# Shaping a nanobody against an aminoglycoside adenylyltransferase

The target is an aminoglycoside adenylyltransferase from Actinomycetes.

Target sequence: MVGIAGEIGVQIWLRGGWAMDFYLGEITRDHRDVDWFAWAEDVPELAGKLMARGFEPMPGPPPDQQLDFGRGDVELSFALLAKDGDGRVVVGGGPWKGEPWPAGMLDAPPGWLNELQCPIISPAAQIEIKQMMPVWVPGMPRRDKDLEDIARLQAALR

Starting nanobody, numbered sequentially rather than by an antibody scheme: QVQLVESGGGSVQAGGSLRLSCAASGNTSSIYVMGWFRQAPGKEREGVAALRVSTGRGYYADSVKGRFTVSLDNAKNTVYLQMNSLKPEDTALYYCAALALLSDDSQRGYSYYVYWGQGTQVTVSA

This is the structural model for those sequences.
């Protein structure tokens, strides 16, 4: 359920498959998880608000830069962001802390799907992340769904 | 590591009050949010209230706003849930949960951990 972005009162941005669907304005495939970015400094407020809304925290080993919550069959993930000394948006924690995310990632207009508006990461950043994740993370395979998503996003950007 | 022990549950008539306690022990300085959940028989567990440890700010489910208050005693590492104007639908097993942020000594990263208590029963009779 992506409508939580309008209700939570903490700034968050869709990423992953739902961000693409909100950019395109259509549901392109089934998405099980709802994936977000959030500022690391907002985590205590975000967690408190989610828990009061019935979301159970799901973090645990291995350590990472992301915070997970579940309610019923809905799973939310929050990859954490920070700013560096130059004002760039960077990874907020974990072994990649301080590495920059794609330029302009948070500067896109919101996406729309079924009359629901939601902050999303830019389509250019969506493409770059999908293209580069198997390069950035040793051993990560390139997935067929990511190749399909890249093709959809590239076509829409022409 | 963190251990959580709930207490203060019991039976009360509708309109009454109870105060639940969640005592935290172990590496409690790493805790940044504590919360209360409840589960009635045959229902999914639901959130009740949460507290941001650094500020003492409480967050509440709509069903308990105005009736329940969460608070922290830093000296005792204990979070309280004051439950007023209790209703039969508040009958449930109440759980405390804590979110902790632990830094990795060999890394610059952080790890998020969740701890749960065993639960304490609250029964509200009509």
């Amino acid at each position: 359920m992506v409508g939580i972005a309008g209700e939570i009162g903490v700034q968050i941005w869709l990423r992953g498959g739902w961000a693409m669907d909100f950019y395109l304005g259509e549901i392109t495939r089934d998405h099980r998880d709802v994936d977000w970015f959030a500022w690391a400094e907002d985590v205590p407020e975000l967690a408190g608000k989610l828990m009061a809304r019935g979301f159970e925290p799901m973090p645990g080993p291995p350590p990472d830069q992301q915070l997970d919550f579940g309610r019923g069959d809905v799973e939310l993930s929050f990859a954490l962001l920070a700013k560096d000394g130059d004002g760039r948006v960077v990874v907020g924690g974990g072994p990649w802390k301080g590495e920059p995310w794609p330029a302009g990632m948070l500067d896109a207009p919101p996406g729309w799907l079924n009359e629901l508006q939601c902050p999303i990461i830019s389509p250019a950043a969506q493409i770059e992340i999908k293209q580069m994740m198997p390069v950035w993370v040793p051993g990560m395979p390139r997935r067929d769904k990511d190749l399909e998503d890249i093709a959809r996003l590239q076509a829409a950007l022409r | 590591q963190v251990q959580l022990v709930e207490s203060g549950g019991g039976s009360v008539q509708a309109g009454g009050s109870l105060r639940l306690s969640c005592a935290a022990s172990g590496n409690t300085s790493s805790i940044y949010v504590m919360g209360w959940f409840r589960q009635a028989p045959g229902k999914e567990r639901e959130g009740v209230a949460a507290l941001r440890v650094s500020t003492g700010r409480g967050y509440y489910a709509d069903s308990v706003k105005g009736r329940f208050t969460v608070s922290l005693d830093n000296a005792k590492n204990t979070v309280y849930l004051q439950m007023n104007s209790l209703k039969p639908e508040d009958t449930a097993l109440y759980y405390c949960a804590a979110l902790a942020l632990l830094s990795d000594d060999s890394q610059r990263g952080y790890s998020y951990y969740v701890y749960w208590g065993q639960g304490t029963q609250v029964t509200v009779s009509a």

All structures and binding effects described here come from computer prediction, not laboratory measurement.

## 1. Position 99

The first round changes L to I at position 99 in the binder's CDR3, where leucine rests against target M51 and P57. The bottom line is improved predicted binding, and this becomes the best design so far. I99 touches target P57 and F69, while the binder's framework F37 gains contact with target G54 and P57. Isoleucine is equally hydrophobic but branches nearer the backbone, a shape that may suit this nonpolar patch better.

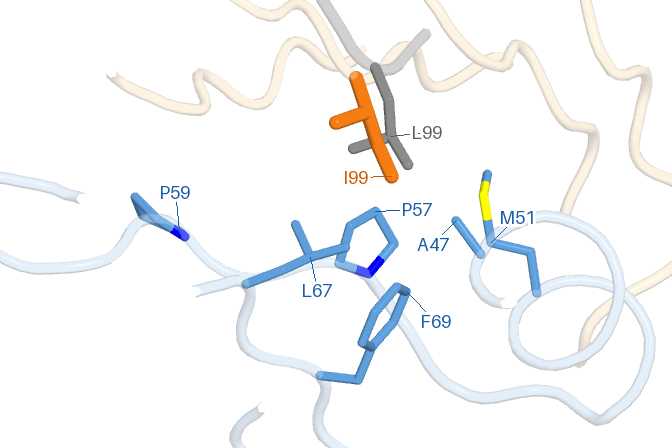
L to I at position 99 near target M51, P57 and F69, with the old side chain gray, the new one orange and target residues blue. Throughout, dashed lines are the polar contacts of just the one model drawn; only those that persist from model to model count as bonds in the text.

## 2. Positions 35 and 111

This round pairs G to Y at position 35 in CDR1 with S to E at position 111 in CDR3. The glycine grazes target M51, and the serine touches target D64. For the binder carrying both, predicted association is strongly disfavored relative to the best design so far. No reliable complex emerges. Tyrosine may crowd the space beside M51, or glutamate may be repelled by D64.

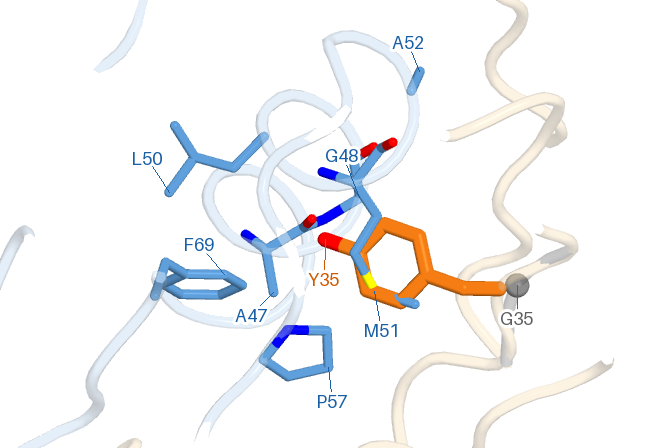
G to Y at position 35, overlaid on the earlier pose near target A47, G48 and M51.

## 3. Position 114

The change is V to A at position 114, a CDR3 residue lying against target P57. What it produces is much weaker predicted binding. The nanobody adopts a different pose, in which A114 has no consistent partner. Losing two methyl groups may loosen the fit against the proline, though that alone hardly explains the rearrangement.

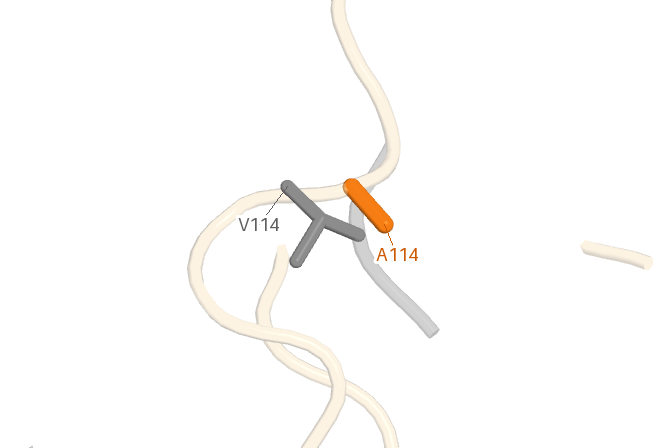
V to A at position 114, with the old binder overlaid on the new pose.

## 4. Position 34

Next comes M to V at position 34 in CDR1, where methionine only brushes target M51. The bottom line is far poorer predicted binding. The model cannot place the variant with confidence, which so slight a contact does not explain. This position usually faces a nanobody's core, so a shorter, branched residue may disturb the support for CDR1.

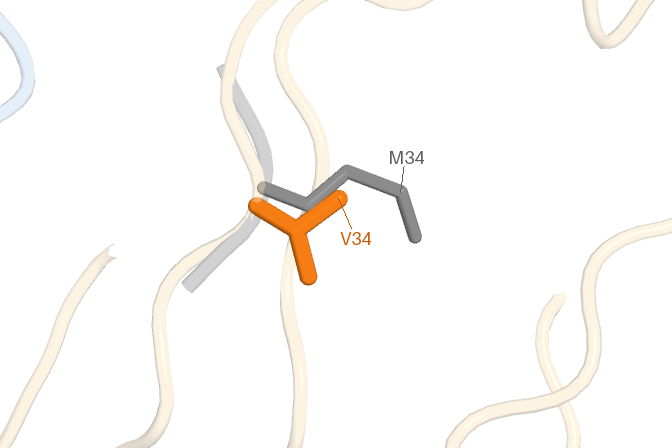
Close-up of M to V at position 34.

## 5. Positions 59 and 99

This round combines Y to V at position 59 in CDR2 with I to A at position 99. The tyrosine covers E45, G48 and K49 on a target helix, and the isoleucine meets target P57 and F69. With these changes, predicted association is heavily disfavored against the best design so far. The binder's placement becomes uncertain. Both changes remove hydrophobic surface, and either could be responsible.

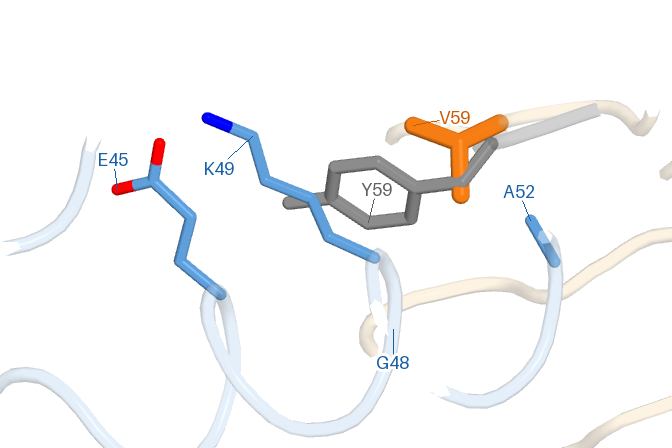
Y to V at position 59, overlaid on the earlier pose near target E45, G48 and K49.

## 6. Positions 57 and 112

Here the changes are R to I at position 57 in CDR2 and Y to R at position 112 in CDR3. The arginine has marginal contact with target E45, while the tyrosine sits against target V43, L67 and L80. What the pair produces is weaker predicted binding. I57 makes no lasting contact, and R112 retains only L67. A charged group probably suits this hydrophobic cluster poorly, although losing a positive charge near E45 may contribute.

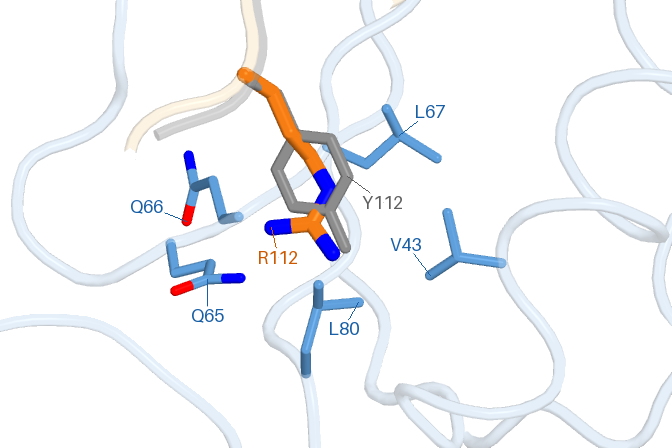
Y to R at position 112 near target V43, L67 and L80.

## 7. Positions 113 and 114

Two CDR3 neighbors change together: Y to S at position 113 and V to A at position 114. The tyrosine has no consistent target contact in the best design so far, and the valine touches target P57. The bottom line is improved predicted binding, and both changes are carried forward.

S113 also lacks a stable partner, A114 keeps P57, and the binder's Y110 gains a backbone hydrogen bond to target Q65. The serine is all that separates this variant from that of round 3, so the effect of A114 depends on its neighbor. Removing the bulky ring may let the loop settle differently.

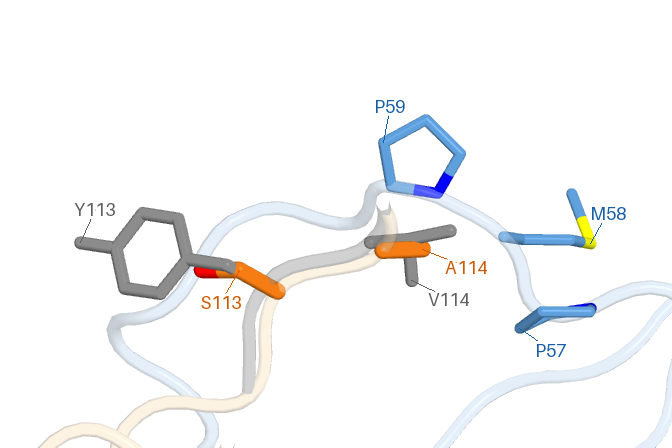
Y to S at position 113 and V to A at position 114 near target P57, M58 and P59.

## 8. Positions 59 and 112

This round tries Y to N at position 59 and Y to Q at position 112. The first tyrosine contacts target E45, G48 and K49, and the second target V43, L67 and L80. For this binder, predicted association falls far below that of the best design so far. N59 loses E45, Q112 holds only L67, and the binder's F37 and W116 both lose target P57. Smaller polar amides probably cannot replace the broad aromatic surfaces, though their separate effects are unknown.

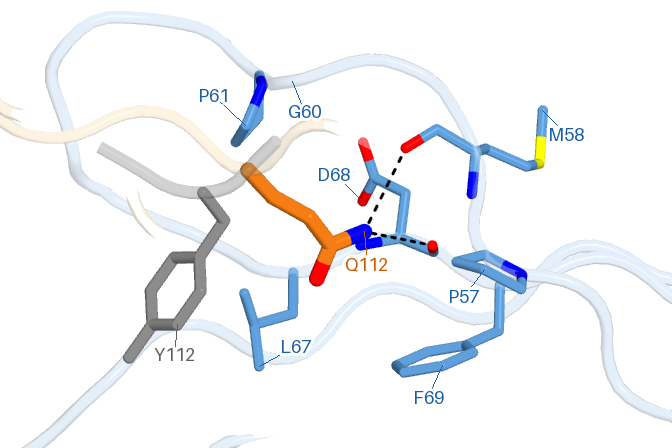
Y to Q at position 112 near target P57, L67 and F69.

## 9. Positions 50 and 97

The changes are A to Y at position 50 in CDR2 and A to F at position 97 in CDR3. A50 lies against target G48, and A97 lightly touches target M51. Together they produce much weaker predicted binding. No dependable binding arrangement is found. An alanine contacting a glycine implies closely spaced backbones, so there is probably too little room for at least one of the rings.

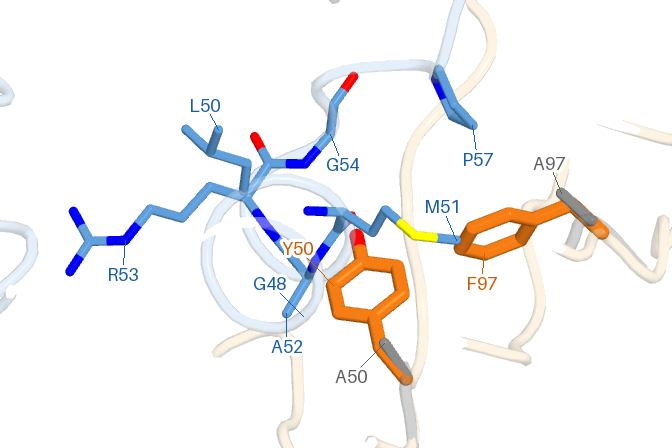
A to Y at position 50 and A to F at position 97, overlaid on the earlier pose near target G48 and M51.

## 10. Position 52

The change is R to I at position 52, a CDR2 residue resting on target P44. The bottom line is essentially unaffected predicted binding, and the change is not kept. I52 touches target P44 and E45, and the binder's A114 adds target M58 and P59, without evident benefit. The arginine's charge appears dispensable, perhaps because the proline needs only a nonpolar surface.

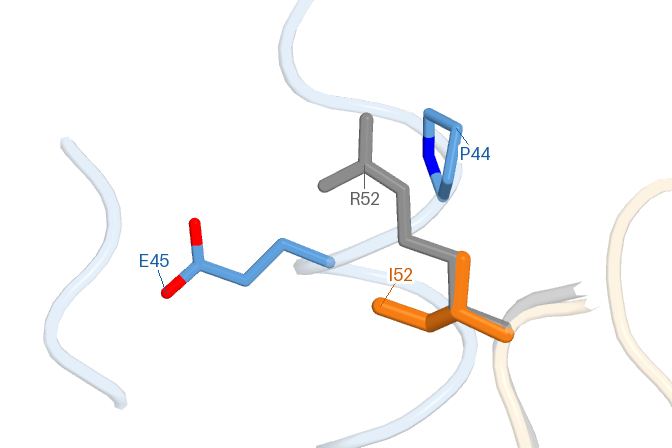
R to I at position 52 near target P44 and E45.

## 11. Positions 32 and 52

This round joins Y to K at position 32 in CDR1 with R to P at position 52. The tyrosine touches target V43 and P44, and the arginine also meets P44. For the binder carrying both, predicted association is favored, making it the best design so far.

K32 only skims P44, while P52 maintains contact with it. The binder's A50 gains target M51 and A114 gains target M58, although Y110 loses its hydrogen bond to target Q65. Proline may stiffen CDR2, or removing the tyrosine may allow closer seating, but neither change is tested alone.

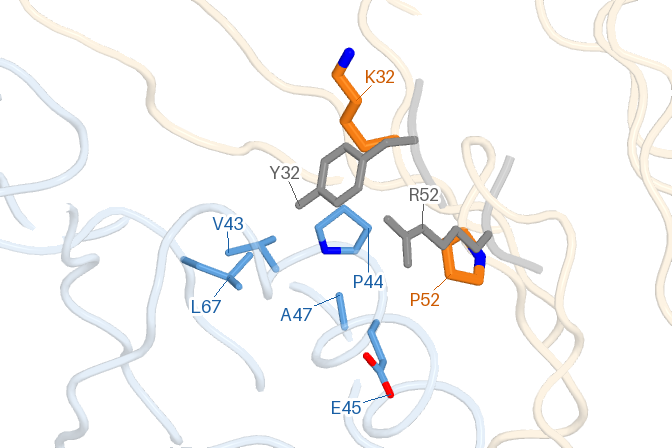
Y to K at position 32 and R to P at position 52 near target V43 and P44.

## 12. Positions 59 and 110

Next are Y to R at position 59 and Y to T at position 110 in CDR3. Y59 lies along target G48 and K49, and Y110 forms a backbone-to-backbone hydrogen bond with target G94. What these changes produce is weaker predicted binding. R59 puts a positive charge beside K49, a likely source of repulsion. T110 touches target A40 and bonds to the target backbone at G92 instead. The binder's Y112 loses target L67 and A114 loses target M58, suggesting that CDR3 shifts as well.

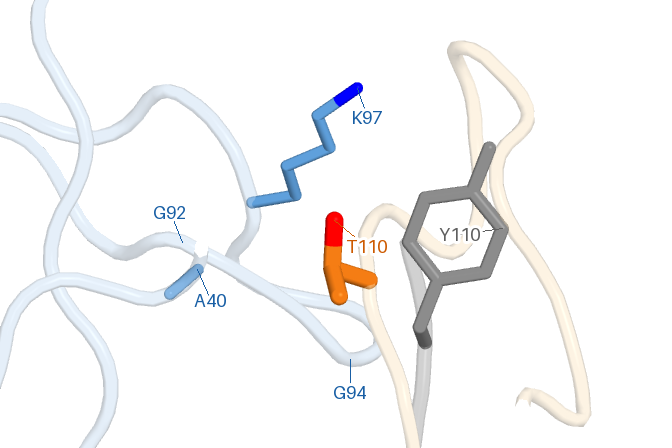
Y to T at position 110 near target A40, G92 and G94.

## 13. Positions 33 and 97

This round makes V to I at position 33 in CDR1 and A to Q at position 97. The valine nestles among target P44, A47 and M51, while the alanine grazes target M51 and P57. The bottom line is far poorer predicted binding. The model yields no trustworthy complex. Both replacements add bulk near M51, and glutamine also brings a polar group into nonpolar surroundings, so either may spoil the fit.

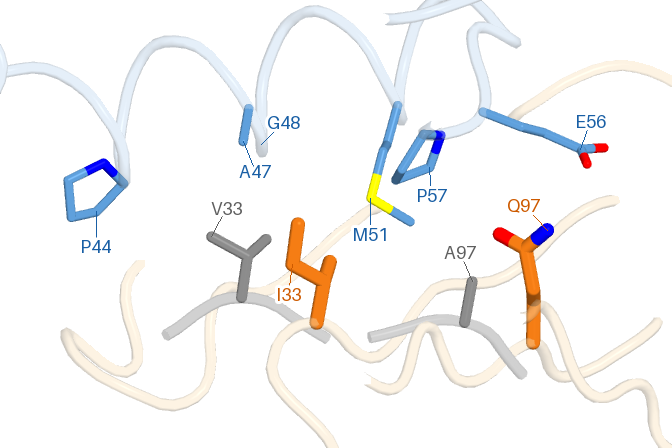
V to I at position 33 and A to Q at position 97 near target P44, M51 and P57.

## 14. Positions 33 and 52

The changes are V to M at position 33 and P to H at position 52. Both original residues touch target P44, and the valine also reaches target A47 and M51. Predicted association for this variant is disfavored relative to the best design so far. The new residues keep the same partners, so the contacts do not explain the decline. Greater bulk or flexibility is a possible cause.

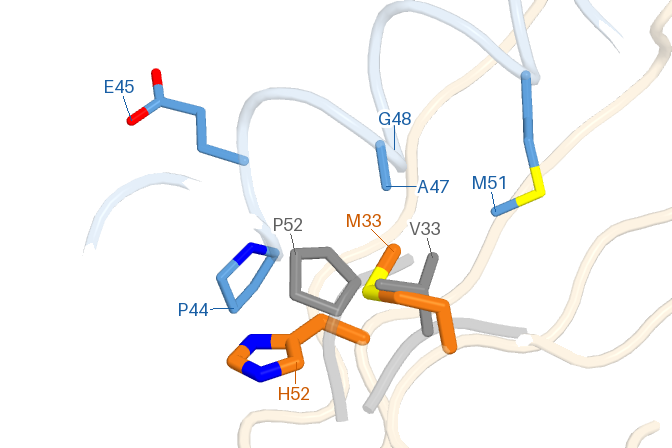
V to M at position 33 and P to H at position 52 near target P44, A47 and M51.

## 15. Positions 32 and 33

Two CDR1 changes come together: K to M at position 32 and V to W at position 33. The lysine brushes target P44, and the valine contacts target P44, A47 and M51. What they produce is much weaker predicted binding. The variant cannot be positioned reliably. Tryptophan may be too large for the space against the helix, though an effect of methionine cannot be excluded.

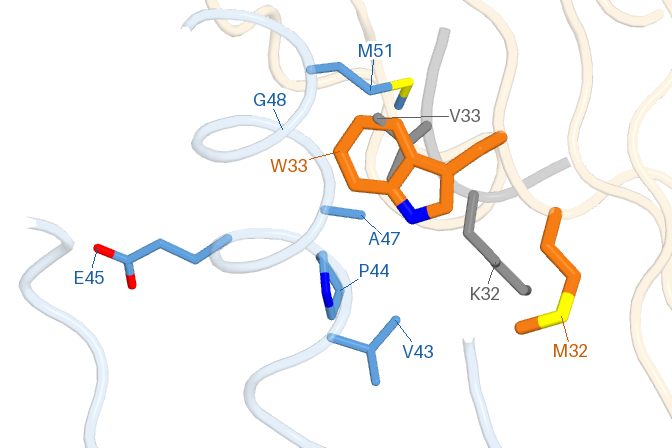
K to M at position 32 and V to W at position 33 near target P44, A47 and M51.

## 16. Positions 35 and 109

This round pairs G to V at position 35 with G to E at position 109 in CDR3. G35 makes slight contact with target M51, as G109 does with target G94 and K97. The bottom line is far poorer predicted binding. No convincing complex forms, despite the possible attraction between glutamate and K97. One or both glycines may provide clearance or a backbone shape that other residues cannot.

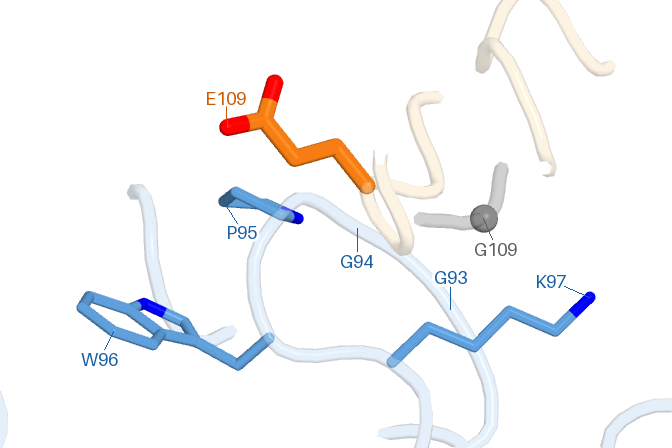
G to E at position 109, overlaid on the earlier pose near target G94 and K97.

## What the target wants from a binder

The best design overall comes from round 11 and carries K32, P52, I99, S113 and A114. Its interface is confidently modelled, and its predicted binding is far better than that of the starting nanobody.

Final sequence: QVQLVESGGGSVQAGGSLRLSCAASGNTSSIKVMGWFRQAPGKEREGVAALPVSTGRGYYADSVKGRFTVSLDNAKNTVYLQMNSLKPEDTALYYCAAIALLSDDSQRGYSYSAYWGQGTQVTVSA

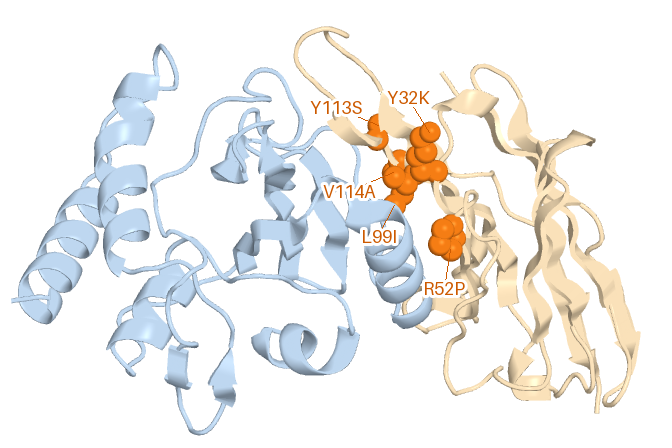
The final complex, with the target pale blue, the binder pale orange and side chains that differ from the start as orange spheres.

The predictions favor a close, largely hydrophobic fit. Along the target helix from P44 to M51, they favor compact binder residues, V33, A50 and P52, with aromatic Y59 covering target G48 and K49. The binder's branched I99 reaches target M51, P57, L67 and F69. Its aromatic Y112 covers target V43, L67 and L80, and backbone hydrogen bonds join Y112 to target Q66 and Y110 to target G94. Small A114 suits target P57 and M58 when accompanied by S113.

The nanobody's framework also carries the interface. F37 spans target M51 and G54 through P57, W116 hydrogen-bonds to the backbone of target P57, and R45 forms a salt bridge with target E56.

The predictions argue against adding bulk at binder positions 33, 35, 50, 97 and 109, replacing the tyrosines at 59 and 112, or placing positive charge beside target K49. These warnings rest on paired changes, so individual blame is uncertain. The single changes more directly favor keeping the binder's M34 and avoiding A114 while Y113 remains.